# Editing a minibinder against a putative carbohydrate-binding module

The surface covered by this binder was a mix of strands and loops, where leucine, methionine, valine and phenylalanine side chains lay among charged residues. It included stretches from both ends of the target chain, which came from a glycosyl hydrolase family 98 putative carbohydrate-binding module domain-containing protein.

Target sequence: MSLSNFFEPESNWTENRYDVADKSGVSGMATTISGYGDGPTLELRLANNFTTLTFNVGQANDSKSSDKVLVVRVVGNGKQLDVRKVPFNTIQEISVPVVNVNALKIELSLEETPNRDSKSVSAVISDVTLD

Starting minibinder, 94 residues: SRYKVEFYQVPIDNLLDFLKDFLDADSVEFIDGKFYYTDKDGNYHELESEEDDDDDGVYYVVVPKYDDDGNILAMASVKYNDGKTAKLMFVRKV

Backbone model:
Amino acid sequence: MSLSNFFEPESNWTENRYDVADKSGVSGMATTISGYGDGPTLELRLANNFTTLTFNVGQANDSKSSDKVLVVRVVGNGKQLDVRKVPFNTIQEISVPVVNVNALKIELSLEETPNRDSKSVSAVISDVTLD
Amino acid sequence: SRYKVEFYQVPIDNLLDFLKDFLDADSVEFIDGKFYYTDKDGNYHELESEEDDDDDGVYYVVVPKYDDDGNILAMASVKYNDGKTAKLMFVRKV
């Protein structure tokens, strides 16, 4: 039984079905990013119990922007474990070793470009699993 | 084993009810920024907390639950401060 019937999604995130790249109805959570700099973060405390973190990430097709690059950084115990650049028309699976990791962060931001505008990206994270 | 991870925002009062059930406890209390529970034998326990490495006054409590083989069945990680809501990361075996 999922706790989603009893509890609300994390603040600044919404839970819904999203169309991402060529996939429709992706069950996930989304947050809106409109600036460049420190962006939204999901924080996990793994207590050194797991070996692999896996999740999908993409930009919702109904984002205001379609020409920005989403940057996804995975940080474990204060050290960068992975970084991915995610263009509008992709959904990417990120799989990261987390052996001996307690403090885990998934950090989202937009890649800076010379011709900046204020259009936002709706970043979608789905299928977050641990092994 | 494989686990699904979910993220929630939860009022502290509702979290106490959740933790009571999760810990199989008689009661759970949140007093002066700390969680305590009384187990079914009447013994009183404090849930160990760790302070967030980036934000002062932000704390985590991590509560694992194990199956009969000693493997994690579920895990609740609660991020909180002196406010009335907390963030719950819930990990469950699939």
């Amino acid at each position: 039984m999922s706790l989603s019937n009893f509890f609300e999604p994390e603040s600044n995130w919404t839970e819904n079905r999203y169309d991402v790249a060529d996939k429709s109805g992706v069950s996930g959570m989304a947050t809106t990013i409109s600036g460049y700099g420190d962006g939204p973060t999901l924080e996990l405390r793994l207590a050194n119990n797991f070996t692999t973190l896996t999740f999908n990430v993409g930009q919702a097709n109904d984002s205001k922007s379609s020409d920005k690059v989403l940057v996804v950084r995975v940080v474990g115990n204060g050290k960068q474990l992975d970084v991915r650049k995610v263009p509008f028309n992709t959904i990417q699976e990120i799989s990261v070793p987390v052996v001996n990791v307690n403090a885990l962060k998934i950090e989202l931001s937009l890649e800076e470009t010379p011709n900046r505008d204020s259009k936002s990206v709706s970043a979608v994270i789905s299928d977050v699993t641990l092994d | 084993s494989r686990y699904k991870v979910e993220f929630y925002q939860v009022p502290i009062d509702n979290l106490l009810d959740f933790l009571k059930d999760f810990l199989d406890a008689d009661s759970v209390e949140f007093i002066d920024g700390k969680f305590y529970y009384t187990d079914k034998d009447g013994n009183y326990h404090e849930l160990e907390s760790e302070e967030d490495d980036d934000d002062d006054g932000v704390y985590y409590v991590v509560v694992p639950k194990y199956d009969d083989d000693g493997n994690i069945l579920a895990m609740a990680s609660v991020k909180y401060n002196d406010g009335k809501t907390a963030k719950l990361m819930f990990v469950r075996k699939v």

The binder's first strand made backbone hydrogen bonds with target Glu8, Val128 and Leu130. Its fifth, sixth and seventh strands and its first helix added side-chain contacts, while an acidic loop faced target Arg45 and Lys105.

Nothing here was measured: every structure and outcome came from a predictive model. Each mutant was made from, and compared with, the parent sequence, meaning the best design up to that point.

Mutant 1. F7M, in the first strand, ranked worse than the starting design. Binder Phe7 had rested against target Met29, Leu42, Leu44 and Val128. Methionine kept the first three contacts but lost Val128, which suggests that a flexible chain filled this hydrophobic patch less fully than the ring.

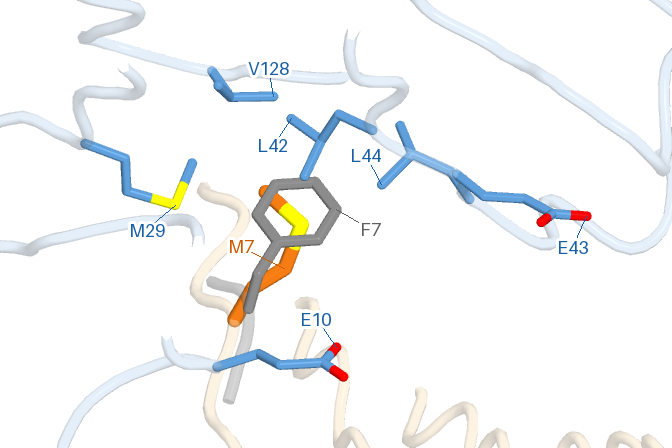
F7M, with the old side chain in gray, the new one in orange, and target residues including Met29, Leu42, Leu44 and Val128 in blue. These views use one predicted model apiece and draw its polar contacts as dashes; the text follows the consensus of the predictions, so the two can differ.

Mutant 2. N14D, in the first helix, was predicted to bind better and was carried forward. Both asparagine and aspartate only grazed target Phe7, so direct contacts did not explain the gain. Elsewhere, binder Glu6 gained packing against target Ser2 and a hydrogen bond to the target's Leu3 backbone, and binder Arg92 also reached Ser2. Binder Gln9 lost its packing against target Ser11.

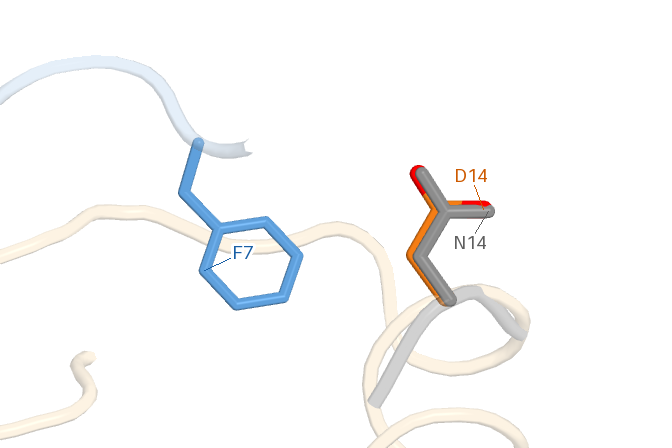
N14D shown with target Phe7.

Mutant 3. The calculation strongly disfavored F90L, in the seventh strand. Binder Phe90 had leaned on target Leu3, whereas leucine found no lasting partner, and binder Glu6 lost its hold on target Ser2 and Leu3. Leucine is also hydrophobic, but it apparently lacked the reach or shape of the ring.

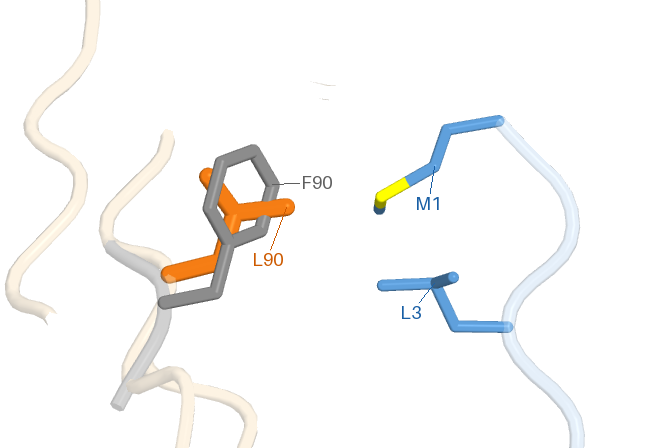
F90L shown with target Met1 and Leu3.

Mutant 4. D52Q in the acidic loop, together with K87Y in the seventh strand, ranked far worse. Binder Gln52 replaced a like-charge encounter with target Glu43 by a hydrogen bond, but gave up the salt bridge to target Arg45. Binder Tyr87 lost the lysine's packing and salt bridge with target Glu10, and binder Glu6 let go of the target's N-terminus. Losing the charge pairs may have mattered, though the edits could not be judged separately.

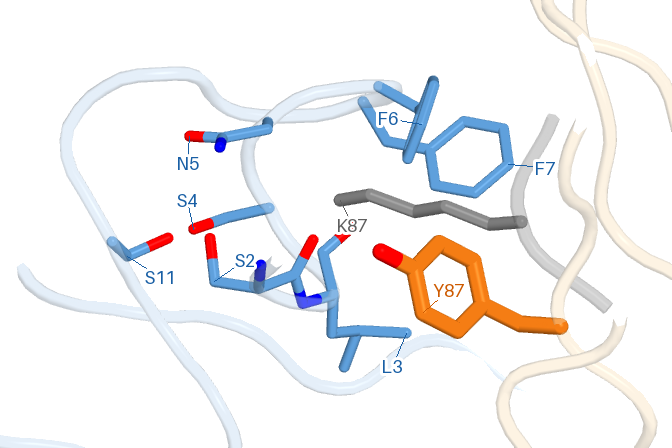
K87Y shown with target residues Ser2 through Phe7 and Ser11.

Mutant 5. Y60F and F90I, in the fifth and seventh strands, gave a design that was inferior by the score. Without its hydroxyl, binder residue 60 still lay against target Arg45 but could not hydrogen bond to target Glu43. Binder Ile90 failed to hold target Leu3, as leucine had, and the binder's Glu6 contacts disappeared. Either edit could have been responsible.

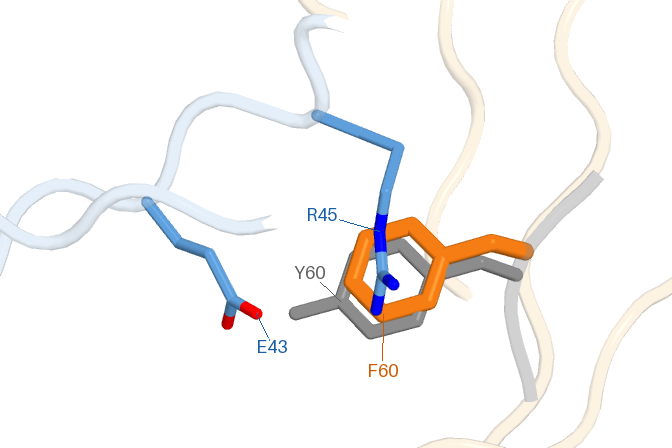
Y60F shown with target Glu43 and Arg45.

Mutant 6. D52M left the ranking about the same. Methionine only brushed target Glu43 and Arg45, and binder Glu50 lost a hydrogen bond to target Asn102. Removing the aspartate took away both an attraction to Arg45 and a repulsion from Glu43, which may have roughly cancelled. The parent sequence was kept.

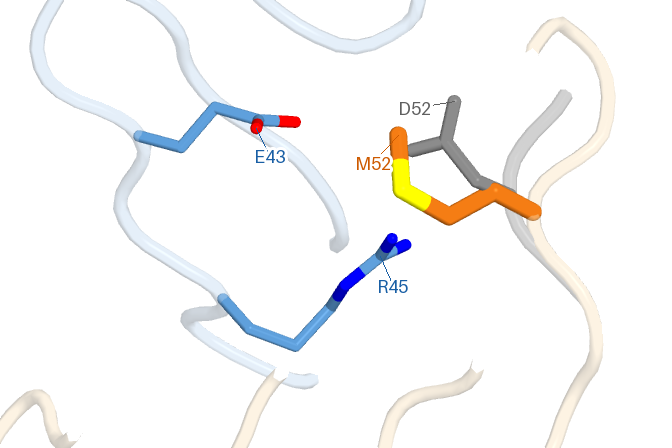
D52M shown with target Glu43 and Arg45.

Mutant 7. With Q9W in the first strand and K87Y in the seventh, the design was predicted to bind far worse. Binder Trp9 lay against target Glu8 and Ser11, but the backbone pairing with Glu8 and the hydrogen bond to Ser11 were gone. Binder Tyr87 again forfeited the salt bridge to target Glu10, and the binder's Glu6 contacts were lost. Two poor results cast suspicion on K87Y, although it was never tested alone.

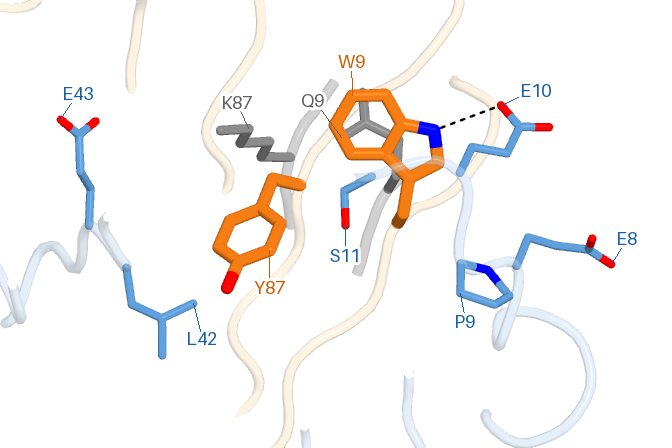
Q9W and K87Y shown with target Glu8, Pro9, Glu10, Ser11, Leu42 and Glu43.

Mutant 8. R2L, in the binder's opening loop, and F7H were together heavily disfavored by the calculation. In the parent sequence, binder Arg2 formed a salt bridge with target Asp131, and binder Phe7 covered the hydrophobic patch. Leucine cannot pair with a charge, and histidine is more polar than phenylalanine. However, the mutant could not be placed reliably on the target, so its contacts were unknown.

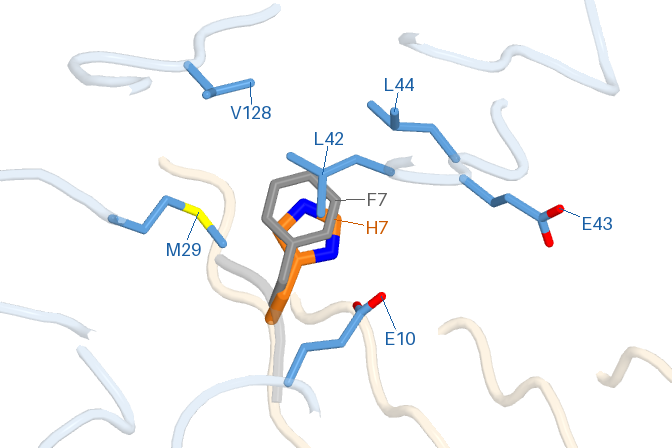
F7H laid onto the parent sequence's pose, with target residues including Met29, Leu42, Leu44 and Val128.

Mutant 9. Y60W and M89A, in the fifth and seventh strands, ranked better, and both joined N14D in the parent sequence. Binder Trp60 gave up the tyrosine's hydrogen bond but spread across target Glu43, Leu44 and Arg45, while binder Ala89 still touched Leu44. Binder Ser77 gained a hydrogen bond to the target's Arg45 backbone and binder Lys79 packed against Glu43, though binder Gln9 lost its bond to target Ser11. The smaller residue may have made room for the larger ring, but neither edit was isolated.

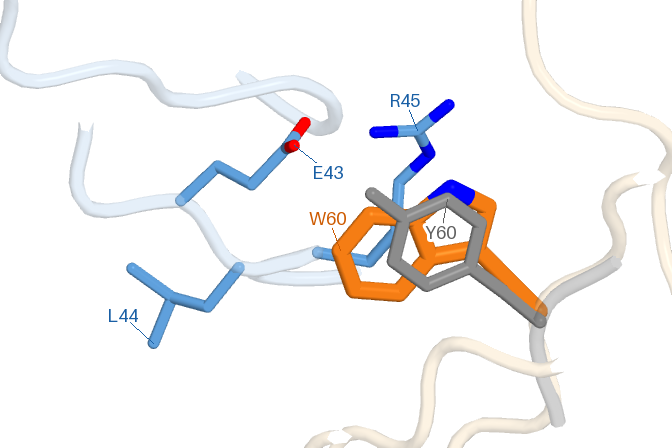
Y60W shown with target Glu43, Leu44 and Arg45.

Mutant 10. V5Y and Q9Y, both in the first strand, proved far inferior by the score. Binder Tyr5 kept its backbone bond to target Val128 but traded contact with target Leu130 for Leu44. Binder Tyr9 stayed against target Glu10 yet lost the backbone bond to target Glu8, and the binder's Glu6 contacts also went. Two bulky rings may have been more than this strand could accommodate.

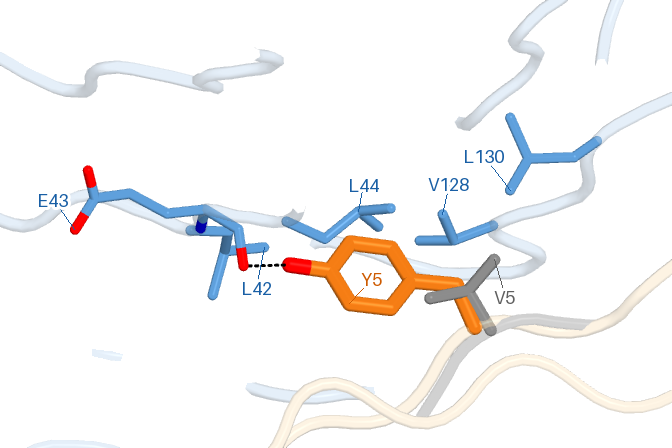
V5Y shown with target residues including Leu44, Val128 and Leu130.

Mutant 11. R92H, in the seventh strand, was neither favored nor disfavored, and was not kept. Arginine had touched target Met1 and Ser2, while histidine reached only Met1. This side chain's contact with Ser2 therefore seemed to count for little.

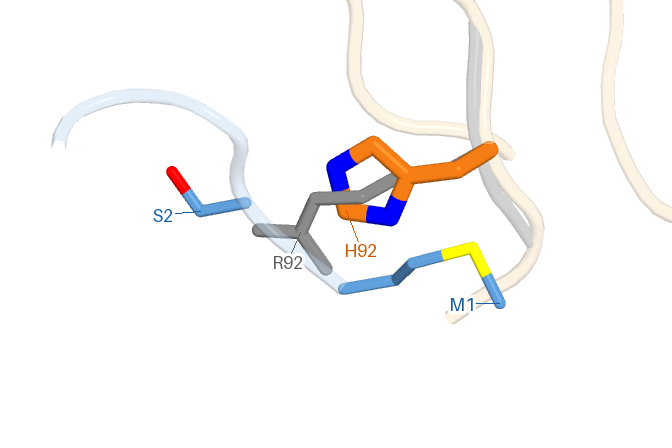
R92H shown with target Met1 and Ser2.

Mutant 12. Predicted binding was far worse with F7A. Alanine touched only target Glu10, losing the backbone bond to that residue and all packing against target Met29, Leu42, Leu44 and Val128. Binder Lys87 also lost its salt bridge to Glu10. A methyl group was presumably much too small to cover the patch.

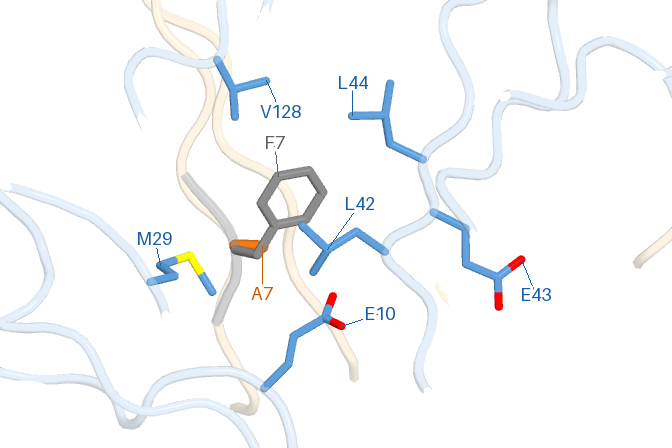
F7A shown with target residues including Glu10, Met29, Leu42, Leu44 and Val128.

Mutant 13. D53E, in the acidic loop, ranked about level with the parent sequence, which stayed as it was. Aspartate had skimmed target Arg45 and Ala103, and glutamate skimmed only Arg45. With the charge preserved and so little contact, there was probably little to gain or lose.

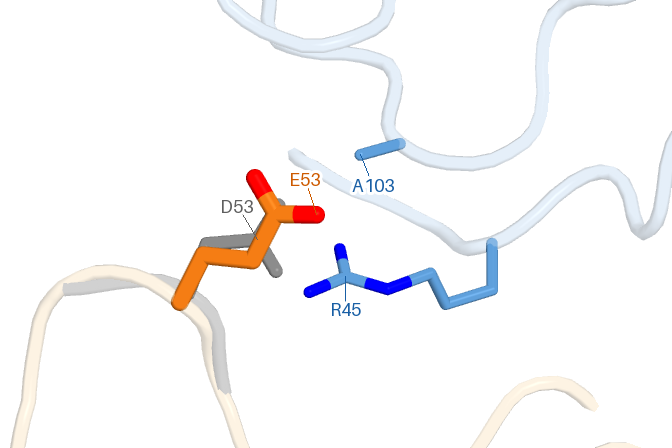
D53E shown with target Arg45 and Ala103.

Mutant 14. V5L in the first strand and F18R in the first helix ranked far worse. Binder Leu5 retained the valine's contacts and added target Leu44. Binder Arg18, however, lost the phenylalanine's packing against target Leu3 and Phe7. The binder shifted on the target and shed its Glu6 contacts. Placing a charge at a hydrophobic contact seemed the likelier cause, though the paired edits left that unproven.

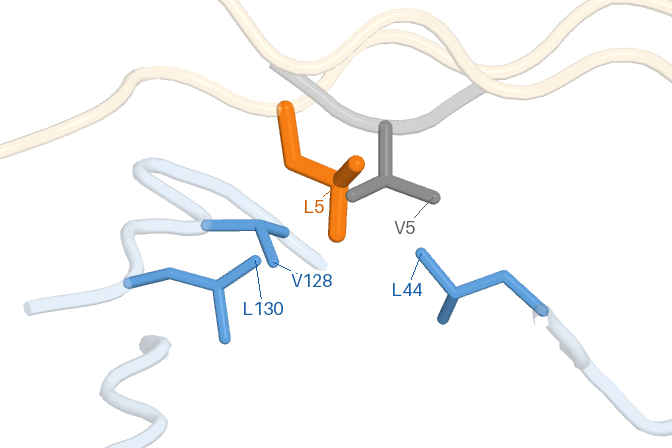
V5L shown with target Leu44, Val128 and Leu130.

Mutant 15. The first-strand pair F7S and V10D was strongly disfavored by the calculation. Binder Ser7 made no stable contact with the target, and binder Asp10 only grazed target Met1, where valine had rested on target Phe7. The binder's Glu6 contacts vanished too. Both edits put polar groups in place of hydrophobic packing, and both plausibly contributed.

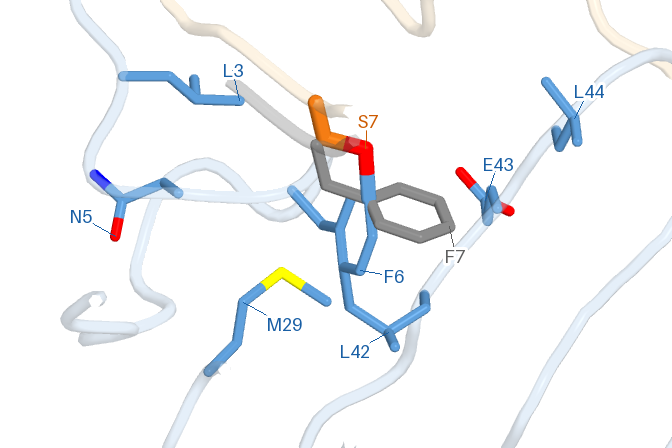
F7S shown with target residues including Leu3, Phe6, Met29, Leu42 and Leu44.

Mutant 16. D54R, in the acidic loop, was predicted to bind about as well as the parent sequence and was not adopted. It replaced a salt bridge to target Lys105 with two neighboring positive charges. The contacts did not explain why this was tolerated, though a loop may have room to adjust.

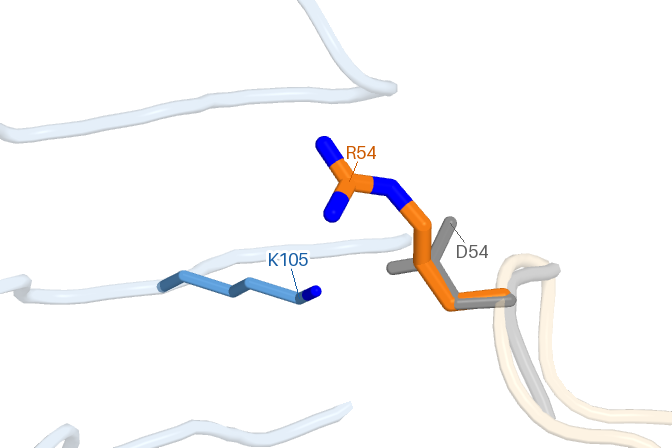
D54R shown with target Lys105.

The best design overall was mutant 9, carrying N14D, Y60W and M89A. It ranked far better than the starting design, and its interface was predicted with confidence.

Final sequence: SRYKVEFYQVPIDDLLDFLKDFLDADSVEFIDGKFYYTDKDGNYHELESEEDDDDDGVYWVVVPKYDDDGNILAMASVKYNDGKTAKLAFVRKV

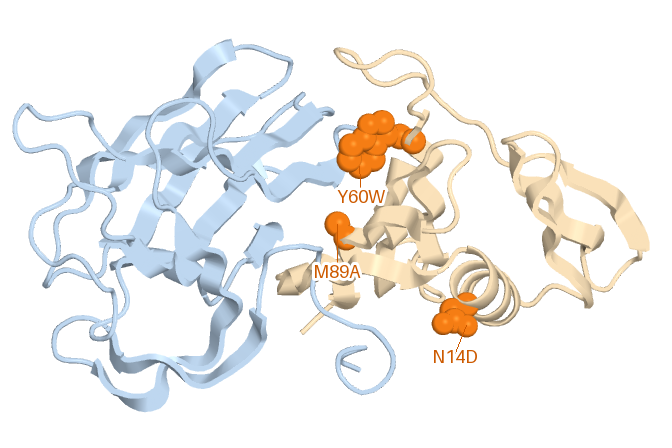
The final complex, with the target in pale blue, the binder in pale orange, and the side chains changed by N14D, Y60W and M89A as orange spheres.

For this target, the predictions favored a binder whose first strand paired with the target backbone through positions 3, 5, 7 and 9, supported by well-fitted hydrophobic side chains. The clearest preferences were for phenylalanine at binder position 7, over target Met29, Leu42, Leu44 and Val128, and at position 90, against target Leu3. Also favored were binder Trp60 across target Glu43 to Arg45, in combination with Ala89, and binder Asp14, whose benefit appeared indirect.

Evidence from paired edits was less certain, but it supported keeping binder Val5, Val10 and Phe18 for hydrophobic packing, Gln9 in the paired strand, and Lys87 opposite target Glu10. Binder positions 52, 53, 54 and 92 tolerated the single edits tried, so not every salt bridge seemed to matter. The predictions argued against replacing the key phenylalanines with smaller or more polar residues, introducing charges at hydrophobic contacts, and crowding the first strand with additional large rings.